Engineer: The target is a 4-vinyl reductase 4VR domain-containing protein from Chloroflexota: MSEIVSEPQATAKAFRTFLLGLDDVIGAHGTAMLLRRAGIAQYIGNYPPSTEERNGYLLRYFSRVILEMFDIYGAMGARAIMQRVGRAQASRGLEESASLVIFARAAMKLMPIQQRVAMVLERSGRALQDQIDVVVRTSKNQDHFFVEMQHCPYCIDWKHTAPVCFAMIGFLHRVLQRATGGTETIEEIECCAQGAAVCKYRITLNPE

The starting binder is a nanobody, numbered sequentially along its chain: EVQLVESGGGLVQAGGSLRLSCVASGINLSNHWIAWYRQPPGNERDWVATIWGGITNYADSVKGRFTVSRDNAKNTLYLQMNSLEPEDTATYYCWDYEREIWGQGTLVTVSS

Analyst: Every structure and effect on binding here is a computed prediction, not a measurement.

Engineer: What happens to predicted affinity when p.Glu98Leu is introduced into the binder?

Analyst: It falls. This CDR3 mutation trades a negative charge for a hydrophobic branch. Neither version docks convincingly, so the comparison is uncertain and no contact explains it. The starting design remains the template, our best so far.

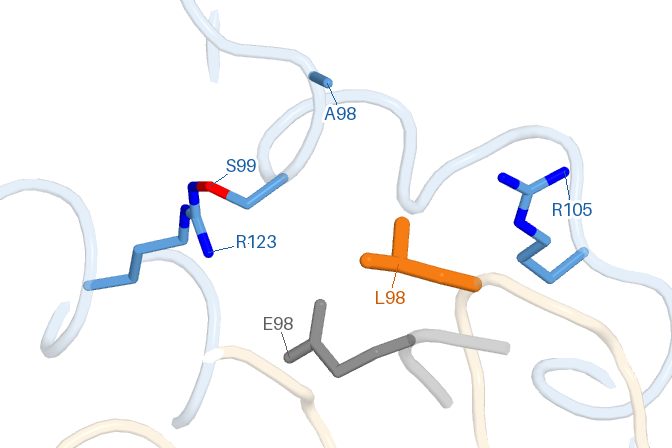
The p.Glu98Leu site with target Ala98, Ser99, Arg105 and Arg123; close-ups show old side chains in gray, new ones in orange and target residues in blue. In every panel, a dashed line is a polar contact in that particular model; only those that persist from model to model count as bonds in the text.

Engineer: Is p.Trp33Arg/p.Trp52Phe/p.Ile55Glu neutral for modelled binding?

Analyst: No, it looks detrimental. CDR1 swaps an aromatic ring for a positive charge, while CDR2 gets a smaller ring and an acid. The binder still has no reliable placement, so I can't single out a cause.

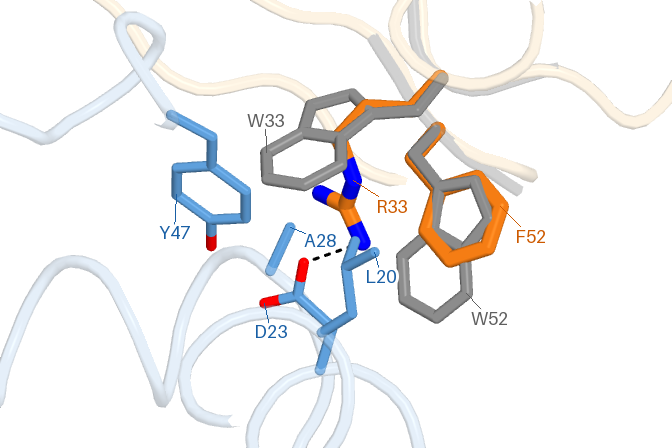
The p.Trp33Arg/p.Trp52Phe mutations with target Leu20, Asp23, Ala28 and Tyr47, the old binder overlaid on the new pose.

Engineer: Does p.Trp33Arg alone improve or worsen predicted binding?

Analyst: It worsens it. Flexible, charged arginine may be a poor substitute for tryptophan's broad face, though both poses are too doubtful to confirm that.

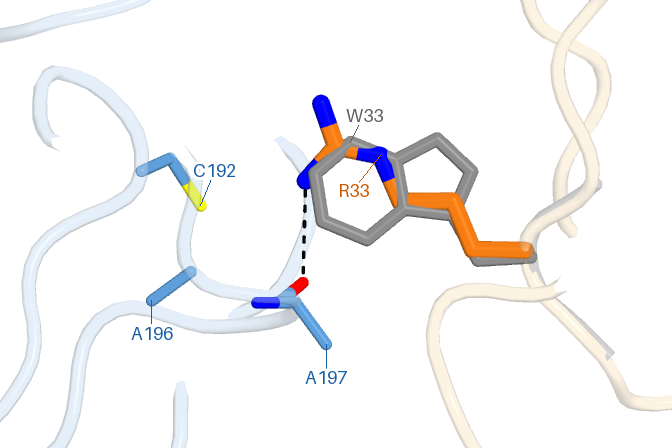
The p.Trp33Arg site with target Cys192, Ala196 and Ala197, the old binder overlaid on the new pose.

Engineer: Is p.Asn57Asp expected to weaken or strengthen binding?

Analyst: To weaken it. This CDR2 side chain keeps its size, but gains a charge and loses its hydrogen-bond donor. The docking stays unresolved, leaving the reason open.

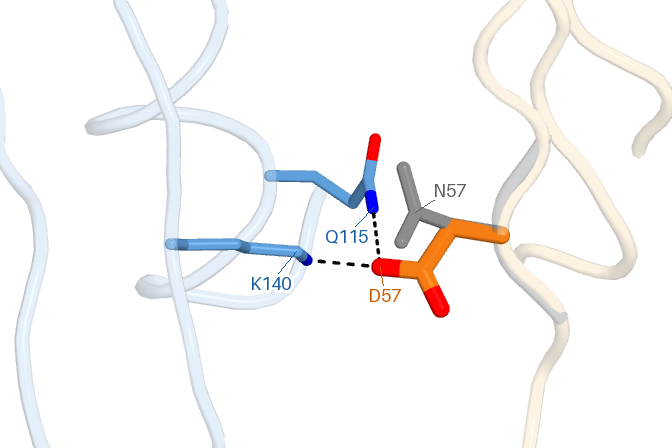
The p.Asn57Asp site with target Gln115 and Lys140, the old binder overlaid on the new pose.

Engineer: What is the net effect of p.Trp33Arg/p.Trp52Arg on the template?

Analyst: A predicted loss in binding. Aromatic rings in CDR1 and CDR2 give way to positive charges, again with no trustworthy contacts to interpret. None of the mutations so far is kept.

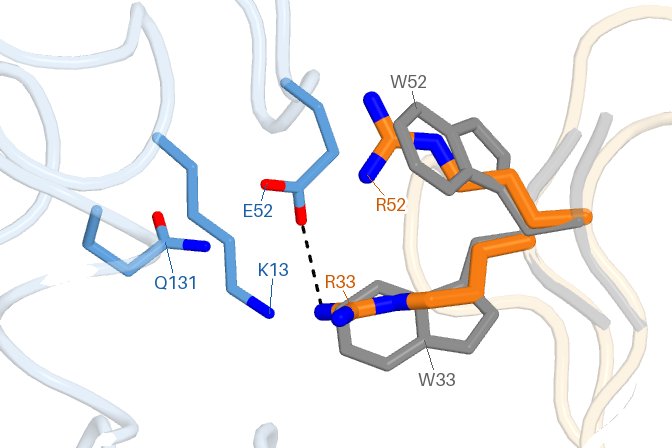
The p.Trp33Arg/p.Trp52Arg mutations with target Lys13, Glu52 and Gln131, the old binder overlaid on the new pose.

Engineer: How does p.Glu100Asp alter the interaction?

Analyst: The modelled interaction is enhanced, and this becomes the template. A credible pose emerges, with Asp100 in CDR3 resting against target Arg105. The charge is unchanged, so I infer that the shorter side chain fits better beside that target loop.

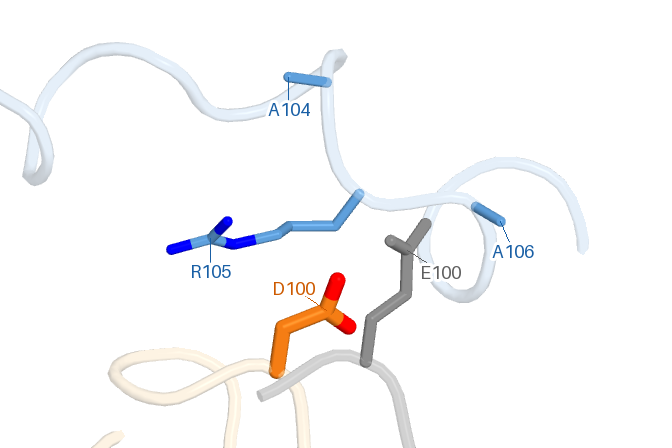
The p.Glu100Asp site with target Ala104, Arg105 and Ala106.

Engineer: What happens to affinity with p.Tyr97Met?

Analyst: It is predicted to fall sharply. In the template, Tyr97 of CDR3 hydrogen-bonds to the backbone of target Val101 and Ile102 and lies against Ile102, Arg105 and Arg123. Its own backbone also bonds to Arg105. With methionine the pose becomes unreliable, suggesting that a flexible hydrophobic chain cannot replace the rigid ring and its hydroxyl.

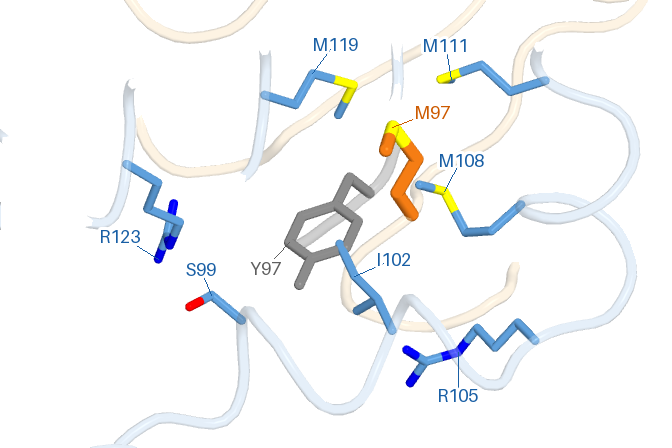
The p.Tyr97Met site with target residues including Ile102, Arg105, Met108 and Arg123.

Engineer: Is p.Tyr97His/p.Glu98Thr a neutral change?

Analyst: No, it is computed to be highly detrimental, and the docking becomes uncertain. Binder Glu98 forms a salt bridge with target Arg123 and a backbone hydrogen bond to Arg105. Threonine cannot supply that charge, and histidine is smaller and more polar than Tyr97. Either change could be responsible.

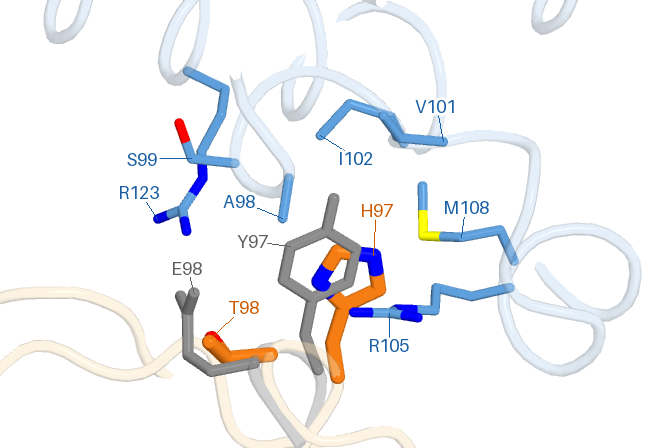
The p.Tyr97His/p.Glu98Thr variant overlaid on the earlier pose, with target residues including Val101, Ile102, Arg105 and Arg123.

Engineer: Can you tell me whether p.Ile55Phe/p.Glu98Asp/p.Asp100Gly improves or worsens binding?

Analyst: It worsens it greatly in the prediction, leaving no dependable pose. Binder Ile55 only grazes target Glu122, so the CDR3 changes are plausible suspects. Asp98 may be too short to reach target Arg123, and Gly100 has no side chain to set against Arg105. This step cannot separate them.

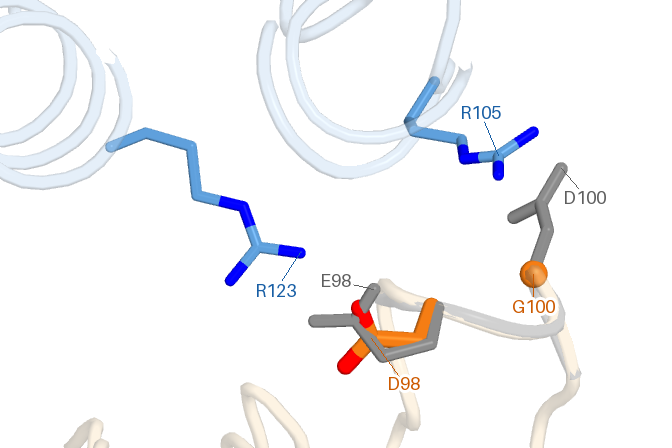
The p.Glu98Asp/p.Asp100Gly mutations with target Arg105 and Arg123, the variant overlaid on the earlier pose.

Engineer: Does p.Trp95Val/p.Tyr97Phe/p.Asp100Phe weaken or strengthen modelled binding?

Analyst: It weakens it severely, with no settled placement. Trp95 in CDR3 covers target Arg105, Ala107 and Met108, a span valine is unlikely to match. The binder also loses Tyr97's hydroxyl and the acid beside target Arg105. Any of these may contribute, so the p.Glu100Asp template stays.

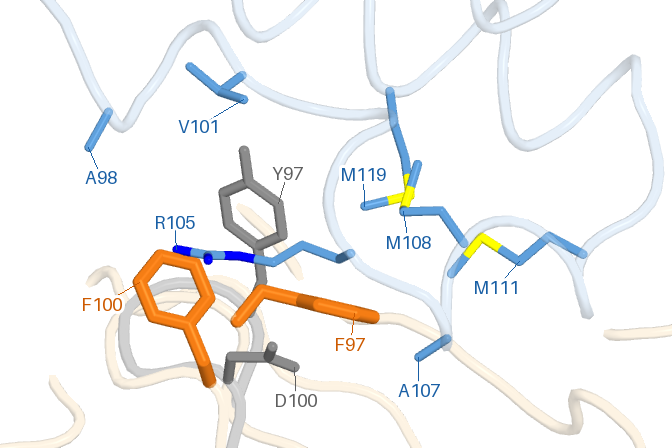
The p.Tyr97Phe/p.Asp100Phe mutations with target residues including Val101, Arg105 and Met108, the variant overlaid on the earlier pose.

Engineer: What is the net effect of p.Trp95Tyr/p.Arg99Ile?

Analyst: A large predicted gain in binding, and both mutations join the template. Of Trp95's partners, Tyr95 keeps only target Ala107. Binder Arg99 has no stable partner, while Ile99 just brushes target Arg105. Elsewhere, binder Trp33 gains contact with target Ile102. Tyr97 stops leaning on Arg105 and Arg123 and now nestles among target Ile102, Met108, Met111 and Met119.

The smaller ring may let the binder settle into that hydrophobic patch, or removing a positive charge may help near the target's arginines. Neither mutation is tested alone.

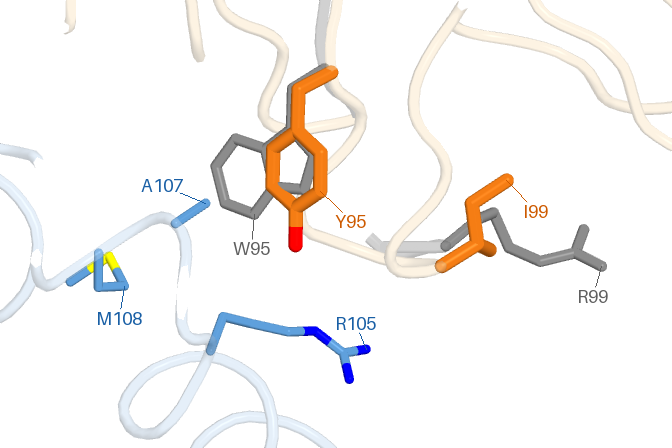
The p.Trp95Tyr/p.Arg99Ile mutations with target Arg105, Ala107 and Met108.

Engineer: How does p.Tyr97Glu alter the interaction?

Analyst: The computed interaction is greatly diminished, and the pose is no longer credible. Glutamate would put a charge where the ring meets the target's isoleucine and methionines, which is costly away from water. Given the methionine result too, this position seems to need shape as well as hydrophobicity.

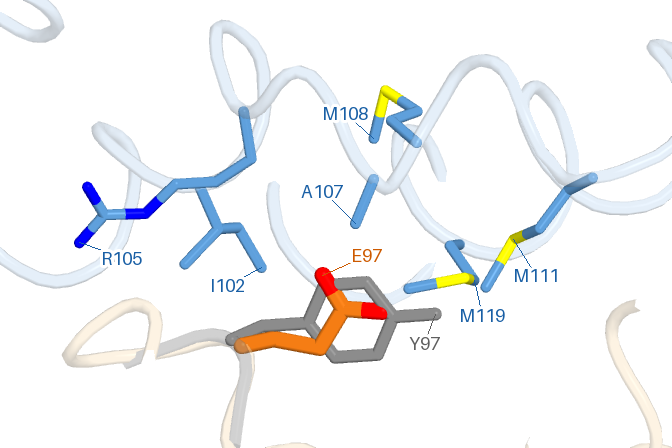
The p.Tyr97Glu site with target residues including Ile102, Met108, Met111 and Met119.

Engineer: What happens to affinity when p.Asn28Thr/p.Ile34Thr/p.Asn57Ser is introduced?

Analyst: Predicted affinity rises, and all three are carried forward. Binder positions 28 and 34, in CDR1, make no lasting target contact before or after. Asn57 simply rests against target Gln115, whereas Ser57 hydrogen-bonds to it. A small hydroxyl suits that amide and may explain the gain, though the threonines could help indirectly.

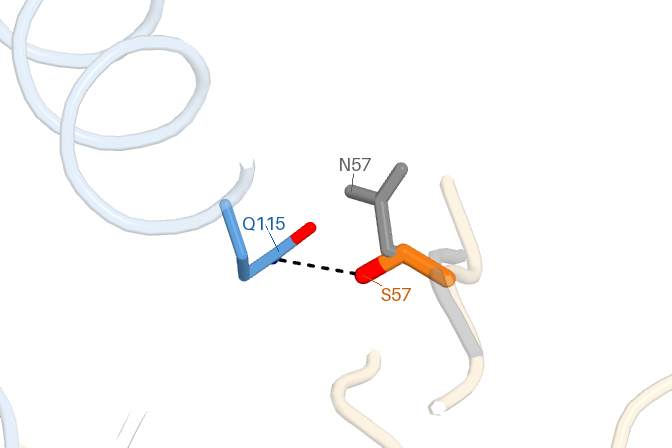
The p.Asn57Ser site with target Gln115.

Engineer: Is p.Tyr95Ile neutral for binding?

Analyst: No, it is predicted to be very detrimental. Isoleucine hardly reaches target Ala107, on which the tyrosine sits. Binder Tyr97 picks up Ala107, while Trp33 loses target Ile102, Glu122 and Arg123 and meets Ala118 instead. I infer that the ring at 95 helps position the rest of the binding face.

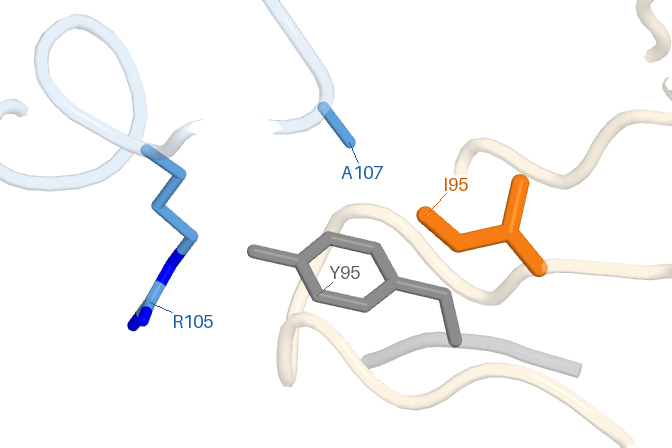
The p.Tyr95Ile site with target Arg105 and Ala107.

Engineer: Does p.Gly54Asp/p.Ile55Thr improve or worsen binding?

Analyst: Neither; it looks about neutral in the prediction, so the template is unchanged. In CDR2, neither Gly54 nor Asp54 engages the target consistently. Ile55 lies against target Glu122 and Thr55 only skims it, which suggests that this contact is of modest value.

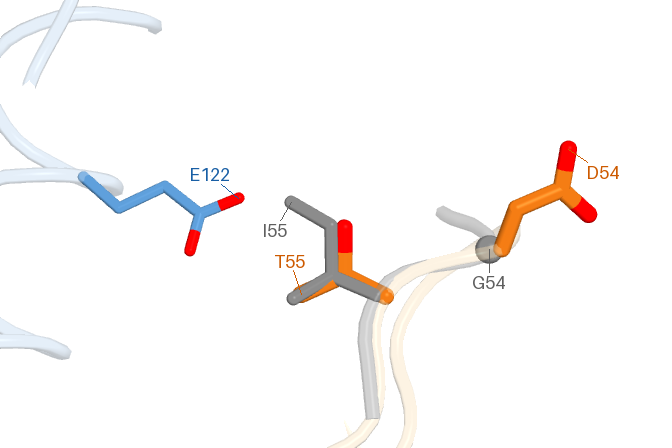
The p.Gly54Asp/p.Ile55Thr mutations with target Glu122.

Engineer: Does p.Trp33Arg/p.Tyr95Trp weaken or strengthen binding?

Analyst: It is expected to weaken it greatly, and the docking turns unreliable. Binder Trp33 spreads across target Ile102, Met119, Glu122 and Arg123. Arginine would lose that flat surface and bring a like charge near Arg123. Trp95 might also crowd target Ala107, although an earlier template accommodates it. Their shares remain unclear.

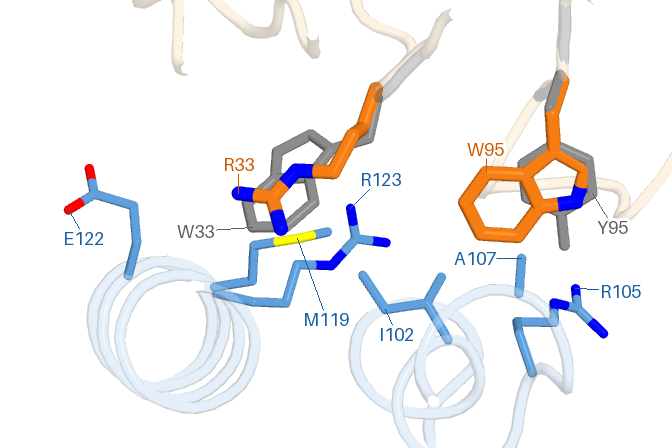
The p.Trp33Arg/p.Tyr95Trp variant overlaid on the earlier pose, with target residues including Ile102, Ala107, Met119 and Arg123.

Engineer: What is the net effect of p.Tyr95Ala?

Analyst: A large loss in modelled binding. Alanine gives up the contact with target Ala107. Binder Tyr97 gains Ala107 but loses target Met119, and Trp33 leaves target Glu122. Binder Ile55 reaches target Arg126, evidently without compensating. As with isoleucine, removing the ring seems to unsettle the surrounding fit.

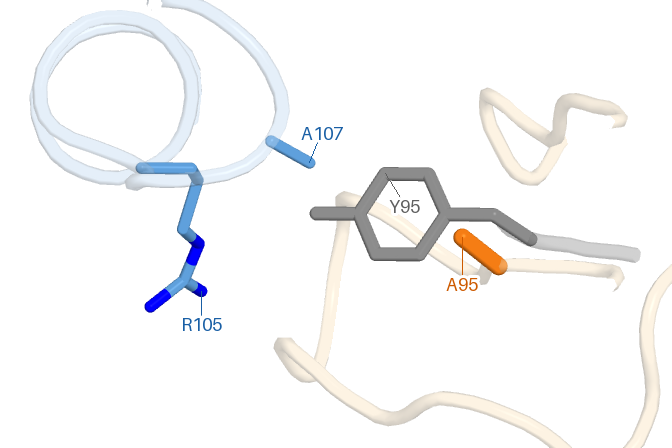
The p.Tyr95Ala site with target Arg105 and Ala107.

Engineer: Which design comes out best overall?

Analyst: The one carrying p.Asn28Thr/p.Ile34Thr/p.Asn57Ser/p.Trp95Tyr/p.Arg99Ile/p.Glu100Asp. It has a confidently modelled interface and is predicted to bind far better than the start.

Its sequence is: EVQLVESGGGLVQAGGSLRLSCVASGITLSNHWTAWYRQPPGNERDWVATIWGGITSYADSVKGRFTVSRDNAKNTLYLQMNSLEPEDTATYYCYDYEIDIWGQGTLVTVSS

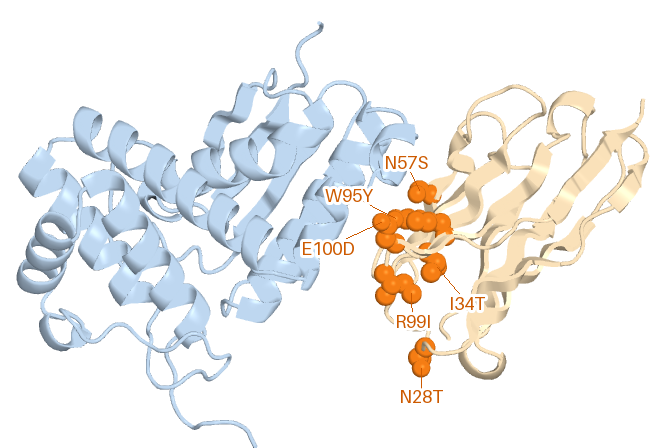
The whole final complex, with the target in pale blue, the binder in pale orange and side chains that differ from the start as orange spheres.

Engineer: What does this target want from a binder?

Analyst: The predictions favor aromatic side chains over its hydrophobic patch. The clearest cases are binder Tyr97, among target Ile102 and the methionines, and Tyr95, against target Ala107. Trp33 bridges target Ile102 and the helix bearing Met119, Glu122 and Arg123, while Trp52 meets Glu122 and Arg126.

The binder's framework contributes too, though no step tests it. Tyr37 touches target Ala107 and Leu110 and hydrogen-bonds to the Ala107 backbone. Trp47 covers target Met111, Pro112 and Gln115, and the binder's Trp102 rests on Ala107.

For the target's polar residues, the predictions favor binder Glu98 paired with Arg123, the short Asp100 beside Arg105 and, more tentatively, Ser57 bonded to Gln115 and an uncharged Ile99. Binder positions 54 and 55 appear more tolerant. They disfavor small or aliphatic side chains at 95, a flexible or charged replacement at 97 and, less certainly, arginine at 33 or removal of the CDR3 acids at 98 and 100.